A site that mixes nonpolar helix surface with charged side chains and an acidic loop poses a chemical problem: a binder must cover the greasy parts without stranding polar groups away from water. Here the site belongs to a tail assembly chaperone, and the binder is a nanobody.

Target sequence: MTTTAKTTRSAKAKAGRFYEILKEVGAEPYTLTPEIQIPRMGIDARNRWRDASYLSLQESVLQAQALASGAKHERKDFSETIERCLLGGQYDAVRELFADNAAAWDVFLNEIREFNKVDGTDLEVDEGKGDAPETSESSG

Starting nanobody: QLQLVESGGGLVQAGGSMRLSCAASRNIRGLWVGWHRQAPGKQRELVAKILVDIPLYADSVKGRFTISRDNTKNTVYLQMNSLKVEDTAVYYCAAGFKGDIYAYWGQGTQVTVSS

Modelled complex:
């Protein structure tokens, strides 16, 4: 490779903006036990997490609307899909570890969300902005 | 770590009004946020909860209390009107990803309704 010094962007020196970003956000996995380490979600897992979380939020909104009007809504459950995105290949091991303590499981899931820096701002909520209503909203 | 801080409690006469505020340390737009209350010797009970702009109320407060939110301030409000002595309790703000499971809790604010 005679072009390494000139045309190939080398990552061997661990220099440049990419490595600075990794240091800023942390690249280390979440250590739950010495034997169980959970990596941060990669891009594809985060996209799947976002899609599933949005669908779960939509179900919650539908359920809330049904409860408010006295109707019934058969809520679809996306919990396992979301949890598998957050925990990756460690899902089965972690699920078994918490099997007998639902409160601990909930605490842990909140910690893993914070670890991945995911919050409600990642979920777009349709508040009617993109709907150009045919009903008189033009006057404000 | 999401932190919730309640304010606005105090002493009020029966029939009066009071507004509680729950300030969040970051965006809570995608979370269920609920007000719960606990009177001495009683179990904590849900008073009202909100997801996005959809409010739900316990039967005991329906028509008297209004829950609302201001997403620009990361704040949820509980407007309490026509207060009764039985509304006396410590009121807690709570938030979570499911409407019946709350992962984050405030320290609570005392509401005392005198006759």
């Amino acid at each position: 490779m005679t072009t390494t010094a000139k045309t190939t962007r080398s990552a061997k020196a661990k220099a440049g903006r990419f490595y600075e970003i990794l240091k800023e956000v942390g690249a280390e996995p979440y250590t739950l036990t010495p034997e169980i380490q959970i990596p941060r979600m990669g891009i594809d897992a985060r996209n799947r997490w976002r899609d599933a979380s949005y669908l779960s939020l939509q179900e919650s909104v539908l359920q809330a609307q049904a409860l408010a009007s006295g109707a019934k809504h058969e809520r679809k459950d996306f919990s396992e899909t979301i949890e598998r995105c957050l925990l990756g290949g460690q899902y089965d091991a972690v699920r078994e570890l918490f099997a007998d303590n639902a409160a601990a499981w909930d605490v842990f899931l909140n910690e893993i969300r914070e670890f991945n820096k995911v919050d409600g701002t990642d979920l777009e909520v349709d508040e009617g902005k993109g709907d150009a209503p045919e009903t008189s909203e033009s006057s404000g | 770590q999401l932190q919730l801080v309640e304010s606005g409690g105090g002493l009020v006469q029966a029939g009066g009004s009071m507004r509680l505020s729950c300030a969040a340390s970051r965006n809570i737009r995608g979370l269920w946020v609920g007000w719960h209350r606990q009177a001495p010797g009683k179990q904590r009970e849900l008073v009202a909860k909100i997801l996005v702009d959809i409010p739900l109320y316990a039967d005991s407060v329906k028509g008297r209390f209004t829950i609302s939110r201001d997403n620009t301030k990361n704040t949820v409000y509980l407007q309490m009107n026509s207060l009764k002595v039985e509304d006396t309790a410590v009121y807690y703000c709570a938030a979570g990803f499911k409407g019946d499971i709350y992962a984050y809790w405030g320290q609570g604010t005392q509401v005392t309704v005198s006759s």

All structures and binding outcomes here are a model's predictions, not measurements. Numbering runs sequentially along each chain, without an antibody scheme. Each candidate mutates the parent sequence, the best nanobody so far, and its mutations carry forward only if it ranks higher.

The predicted effect of p.Arg29Tyr with p.Ile54Val is strongly favorable. The starting nanobody has no reliable placement, but now Tyr29, in the binding loop CDR1, lies against target Leu57, Gly120, Leu123 and Glu124, while Val54 in CDR2 meets target Ala64 and Gln65. Both plausibly supply nonpolar packing, though their contributions cannot be separated. This becomes the parent sequence.

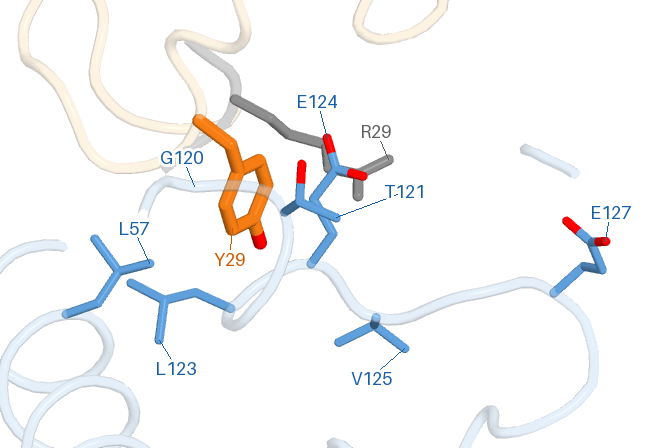
The p.Arg29Tyr site, with the old side chain gray, the new one orange, and target residues including Leu57, Gly120, Leu123 and Glu124 blue. Each close-up shows one of several predicted models, with close polar atoms joined by dashes; a bond that most other predictions lack is treated as absent in the text.

After p.Asn27Tyr and p.Phe97Glu, predicted affinity is much lower. In the parent sequence, Asn27 hydrogen-bonds to target Thr121 and Glu124, and Phe97 in CDR3 rests on target Arg113. Although glutamate could in principle pair with arginine, the candidate finds no convincing pose.

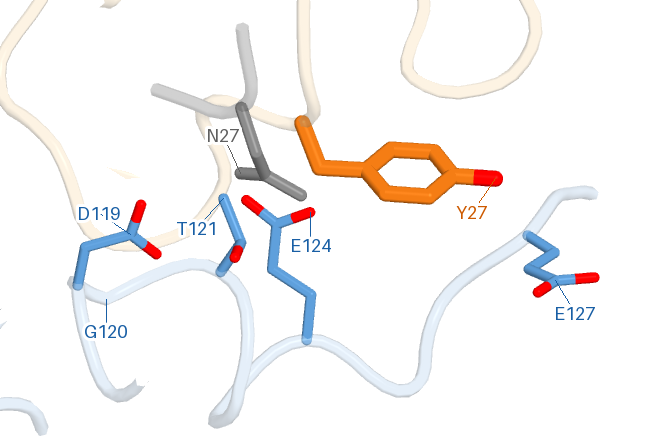
Mutation p.Asn27Tyr beside target Gly120, Thr121 and Glu124.

The candidate with p.Leu51Tyr and p.Tyr104His is a worse predicted binder than the parent sequence. Tyr51 in CDR2 keeps leucine's contacts with target Ser60 and Val61 but loses Leu57. His104 in CDR3 meets target Asp119, where tyrosine grazed Asn110. The nanobody shifts, pulling its Tyr29 off target Leu123 and Glu124, which may explain the loss.

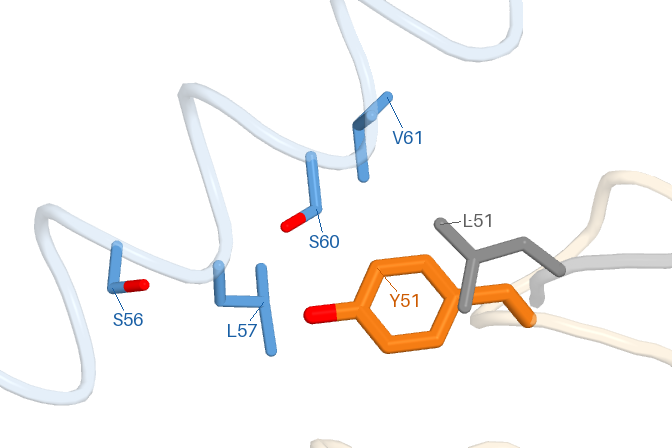
Mutation p.Leu51Tyr beside target Leu57, Ser60 and Val61.

For p.Tyr29Leu with p.Pro55Ala, the computed verdict is detrimental. Leu29 reaches target Glu124 and Val125 but gives up Leu57, Gly120 and Leu123, and Ala55 loses proline's faint touch on target Ala68. As the pose moves, binder Leu56 also leaves target Leu67.

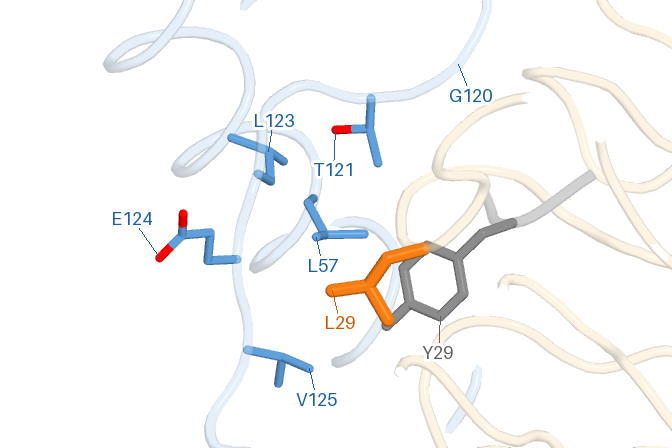
Mutation p.Tyr29Leu among target Leu57, Leu123, Glu124 and Val125.

If you make p.Leu51His, p.Pro55Arg and p.Phe97Tyr, predicted binding drops sharply. No dependable pose remains. Leu51 had covered target Leu57, Ser60 and Val61, with Pro55 near target Ala68 and Phe97 on target Arg113. Polar replacements may suit that largely nonpolar helix poorly, but no single mutation can be blamed.

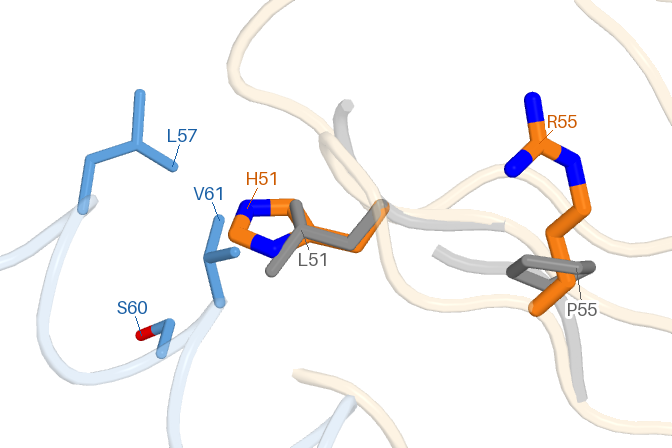
Mutations p.Leu51His and p.Pro55Arg laid onto the parent's pose, with target Leu57, Ser60 and Val61.

Per the model, combining p.Val52Leu, p.Val54Ile and p.Leu56Ile probably lowers affinity. In CDR2, residue 52 loses target Val61, residue 54 trades target Gln65 for Val61, and residue 56, formerly seated on target Leu67 and Ala68, only brushes Ala64 and Leu67. The pose shifts although all three stay hydrophobic, suggesting that shape matters here.

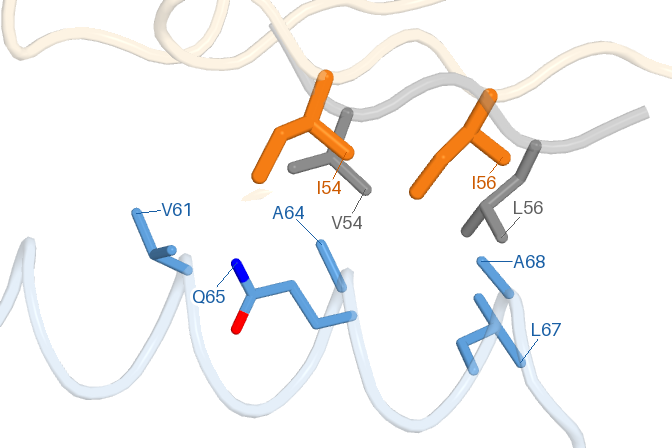
Mutations p.Val54Ile and p.Leu56Ile along target Val61, Ala64, Gln65, Leu67 and Ala68.

Together, p.Val52Thr, p.Phe97Tyr and p.Tyr104Trp have a favorable predicted effect. Thr52, shaped like valine, retains target Leu57 and Val61, and Tyr97 retains target Arg113. The larger Trp104 settles against target Asn110, which tyrosine only skimmed. New hydrogen bonds join binder Asn27 to target Gly120 through their backbones, and framework Asn71 to target Glu124. All three mutations enter the parent sequence, their individual roles unresolved.

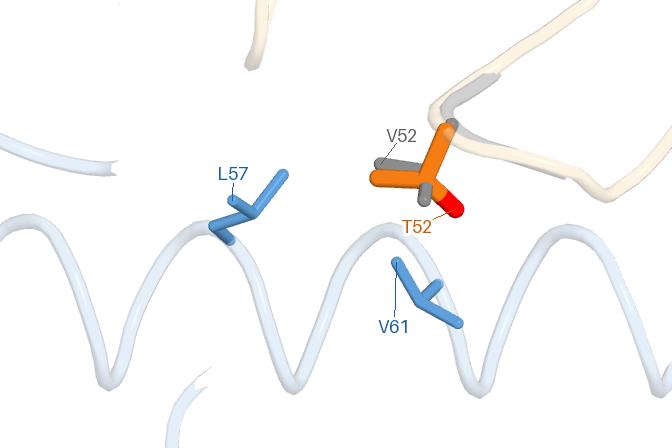
Mutation p.Val52Thr beside target Leu57 and Val61.

After p.Asp53Gly, modelled affinity is far lower. The nanobody can no longer be placed reliably, yet its Asp53 had no steady target partner, so contacts do not explain this. Glycine might make CDR2 too flexible.

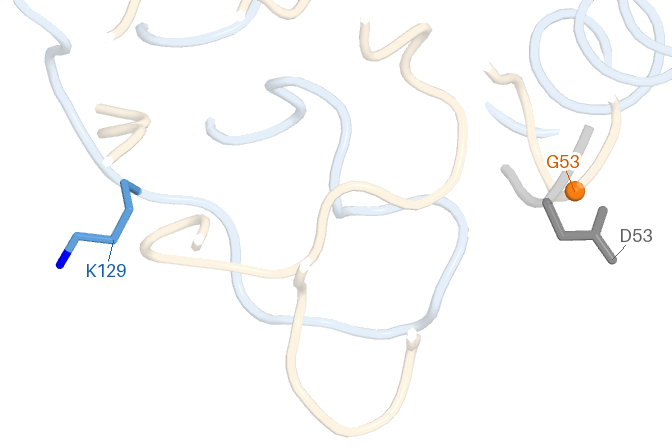
Mutation p.Asp53Gly with target Lys129.

With p.Arg26Tyr and p.Gly30Ile, the candidate is expected to bind far worse than the parent sequence. Its pose is unresolved. Tyrosine cannot reproduce the salt bridge from binder Arg26 to target Glu114, and isoleucine adds bulk where Gly30 just reached target Leu57. Either CDR1 change could be responsible.

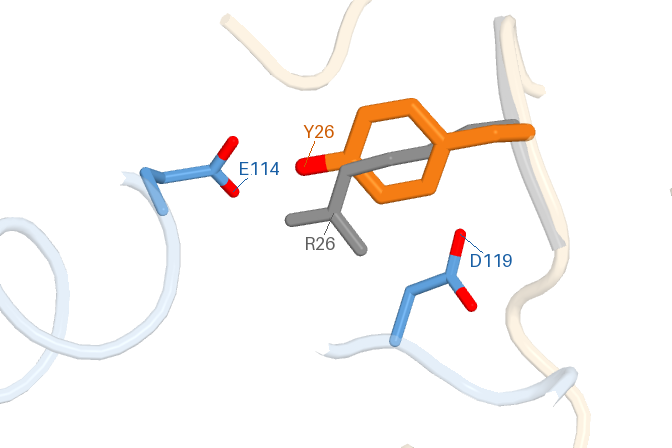
Mutation p.Arg26Tyr laid onto the parent's pose, with target Glu114 and Asp119.

The model judges p.Asp53Thr with p.Tyr97Leu severely detrimental. It offers no trustworthy pose. Leucine removes the ring lying on target Arg113, a natural partner for aromatic faces, but losing binder Asp53 could also account for the result.

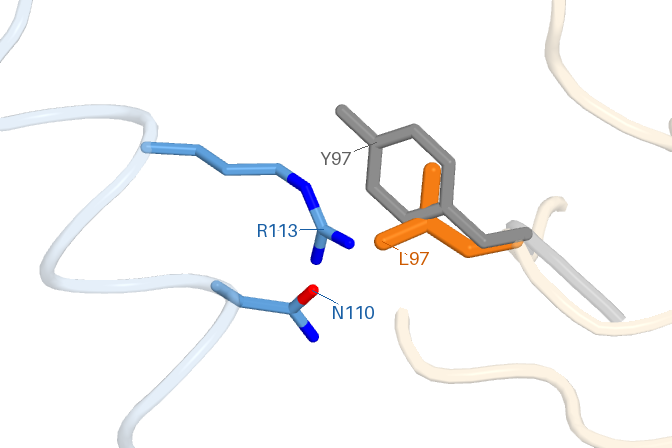
Mutation p.Tyr97Leu laid onto the parent's pose, with target Asn110 and Arg113.

If you introduce p.Thr52Leu and p.Lys98Asn, computed binding falls steeply. Thr52 had fitted against target Leu57 and Val61, and Lys98 lightly touched target Asp106. Extra bulk or lost charge attraction could explain why no clear placement survives.

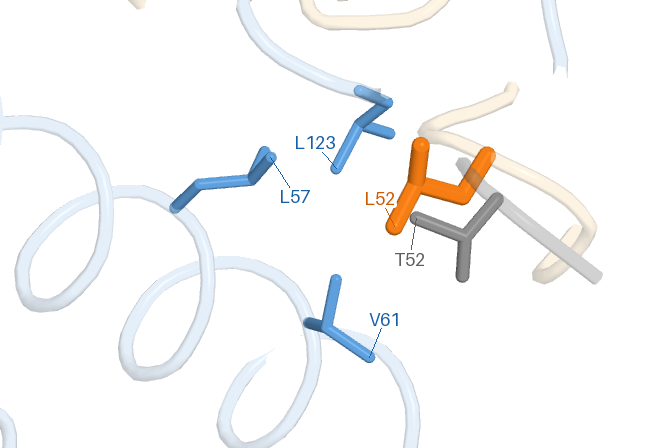
Mutation p.Thr52Leu near target Leu57, Val61 and Leu123.

According to the model, p.Thr52Val with p.Gly99Glu probably boosts affinity. The restored valine touches the same target residues, Leu57 and Val61, with a methyl replacing a hydroxyl, which plausibly suits them. Glu99 in CDR3 grazes target Gln63 and Leu67, where glycine made no steady contact. Either may help, and both join the parent sequence.

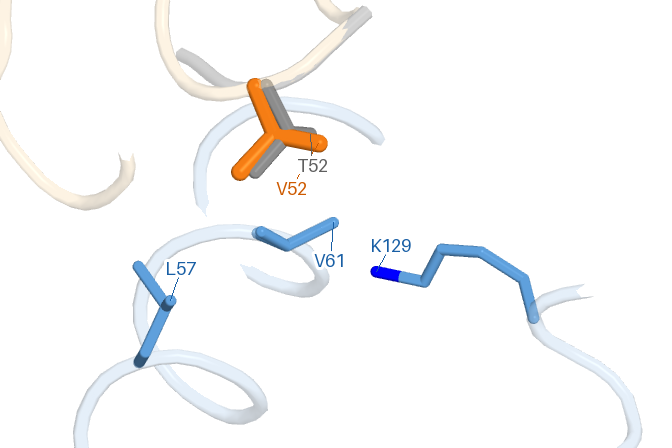
Mutation p.Thr52Val beside target Leu57 and Val61.

The predicted effect of p.Leu56Ser is strongly unfavorable. Leucine had covered target Leu67 and Ala68, and with small, polar serine the pose becomes uncertain. This hydrophobic contact appears to anchor CDR2.

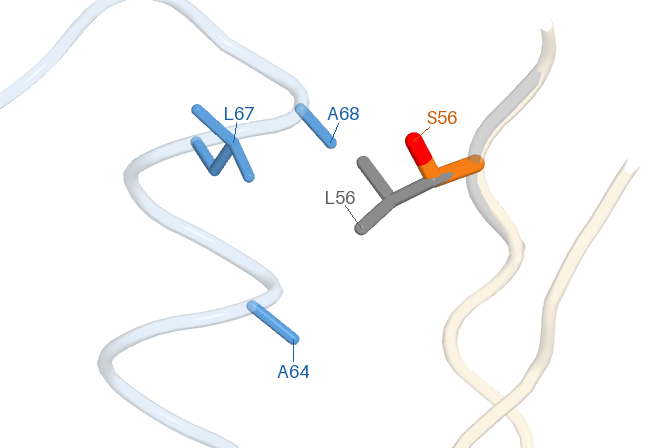
Mutation p.Leu56Ser laid onto the parent's pose, with target Ala64, Leu67 and Ala68.

After p.Asn27His, expected affinity is much lower. Asparagine hydrogen-bonded to target Gly120, Thr121 and Glu124, whereas histidine merely leans on Thr121. Although polar, the ring apparently cannot match the compact amide's geometry at this loop.

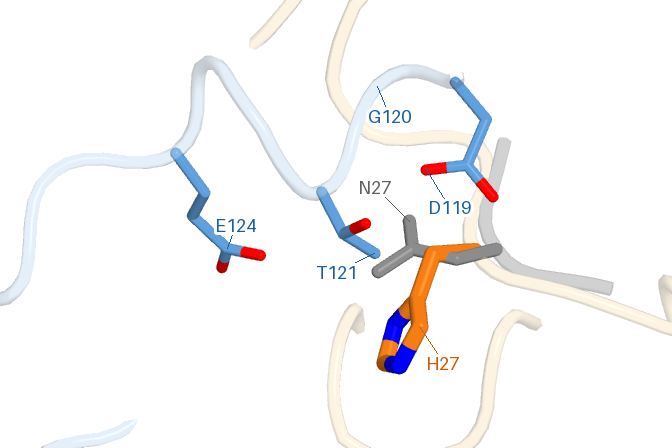
Mutation p.Asn27His beside target Gly120, Thr121 and Glu124.

The candidate carrying only p.Tyr29Leu is a far worse predicted binder than the parent sequence. Tyrosine spanned target Leu57 and the loop around Leu123, but leucine touches only Val125. The nanobody moves, its Arg26 switching from target Glu114 to Asp119 and its Asn27 leaving target Gly120. The broad ring seems to hold CDR1 in register.

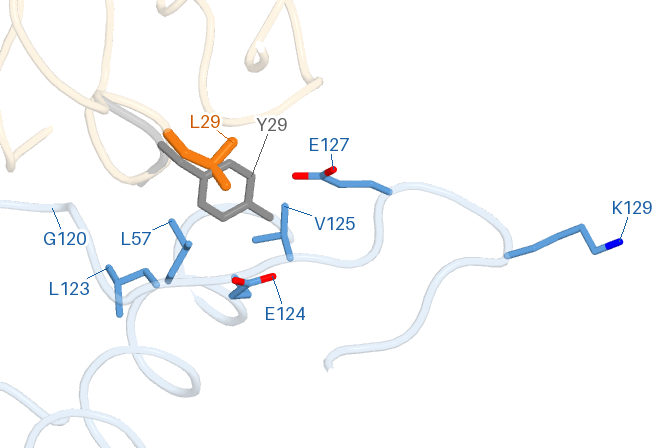
Mutation p.Tyr29Leu among target Leu57, Gly120, Leu123, Glu124 and Val125.

For p.Val52Leu, p.Val54Ile and p.Tyr97Trp together, the computed verdict is highly detrimental. Leu52 loses target Leu57, while Ile54 keeps valine's partners. Trp97 retains target Arg113 but exchanges Asn110 for Gly120 and Thr121. The pose shifts, again separating binder Arg26 from target Glu114 and binder Asn27 from target Gly120. New contacts evidently need not repay displaced ones.

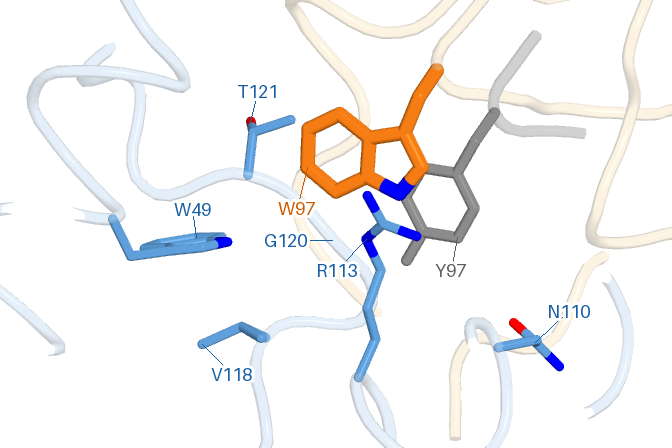
Mutation p.Tyr97Trp among target Asn110, Arg113, Gly120 and Thr121.

If you make p.Gly30Asp, predicted binding goes up. Glycine scarcely reached target Leu57, whereas aspartate nestles against Leu57, Gly120 and Leu123 and hydrogen-bonds to the Gly120 backbone. Binder Asn27 trades its bond to that backbone for one to the backbone of target Thr121. Filling space while satisfying a backbone group may explain why an acid suits this acidic loop. The mutation joins the parent sequence.

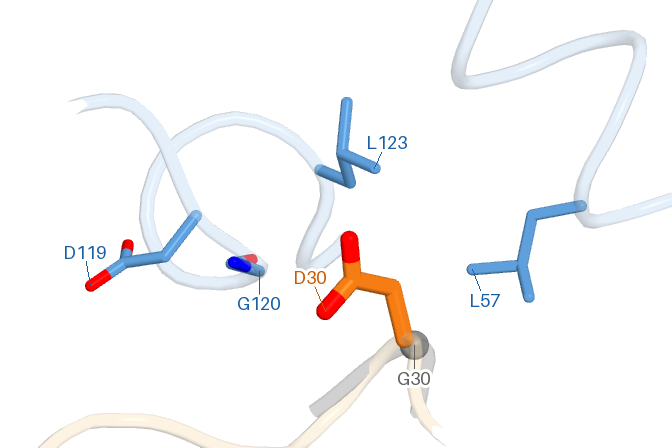
Mutation p.Gly30Asp beside target Leu57, Gly120 and Leu123.

Per the model, p.Val54Leu probably lowers affinity greatly. Leucine keeps target Ala64 and Gln65 and adds Val61, but binder Leu56 loses target Leu67 and Ala68. The longer side chain may lever its neighbor off the helix.

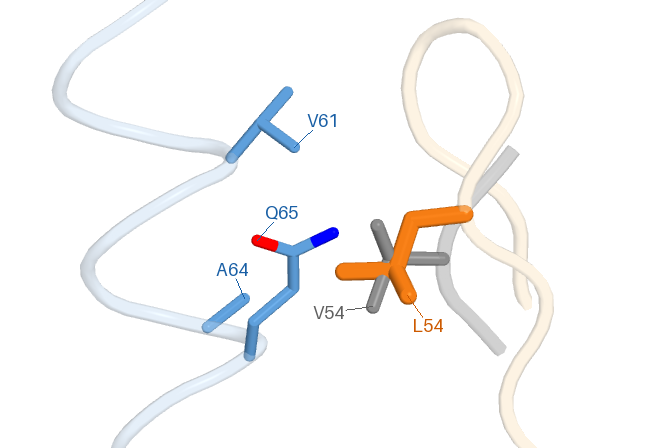
Mutation p.Val54Leu beside target Val61, Ala64 and Gln65.

The best design overall carries p.Arg29Tyr, p.Gly30Asp, p.Ile54Val, p.Phe97Tyr, p.Gly99Glu and p.Tyr104Trp. It has a confidently modelled interface and far better predicted binding than the start.

Final sequence: QLQLVESGGGLVQAGGSMRLSCAASRNIYDLWVGWHRQAPGKQRELVAKILVDVPLYADSVKGRFTISRDNTKNTVYLQMNSLKVEDTAVYYCAAGYKEDIYAWWGQGTQVTVSS

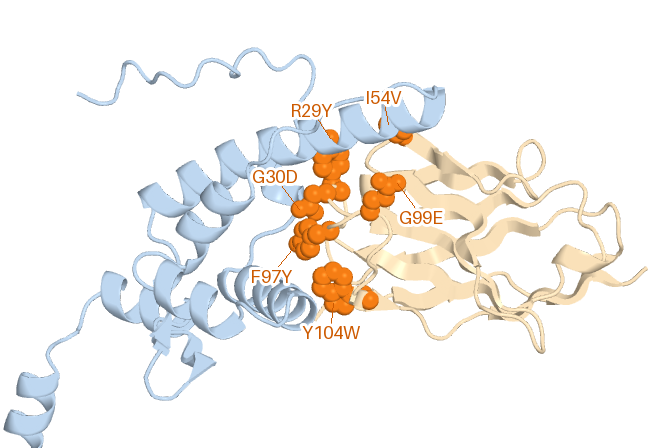
The final complex, with the target pale blue, the nanobody pale orange, and side chains that differ from the start as orange spheres.

Along the target helix from Leu57 to Ala68, the predictions favor closely sized aliphatic groups on the binder: Leu51, Val52, Val54 and Leu56. At the target loop, they favor a compact amide at binder position 27, tyrosine at 29 bridging to the helix, and aspartate at 30 bonding to backbone. On the other helix, binder Arg26 and Lys98 pair with target Glu114 and Asp106, while aromatic Tyr97 and Trp104 together cover target Asn110 and Arg113.

The predictions argue against rings at binder position 27, leucine at 29, extra bulk at 54, a small polar group at 56, and replacing Asp53 despite its lack of contacts. Leucine at 52 and polar rings at 51 also look unpromising, though they appear only in combinations. Above all, the predictions favor added contacts that leave the existing anchors seated.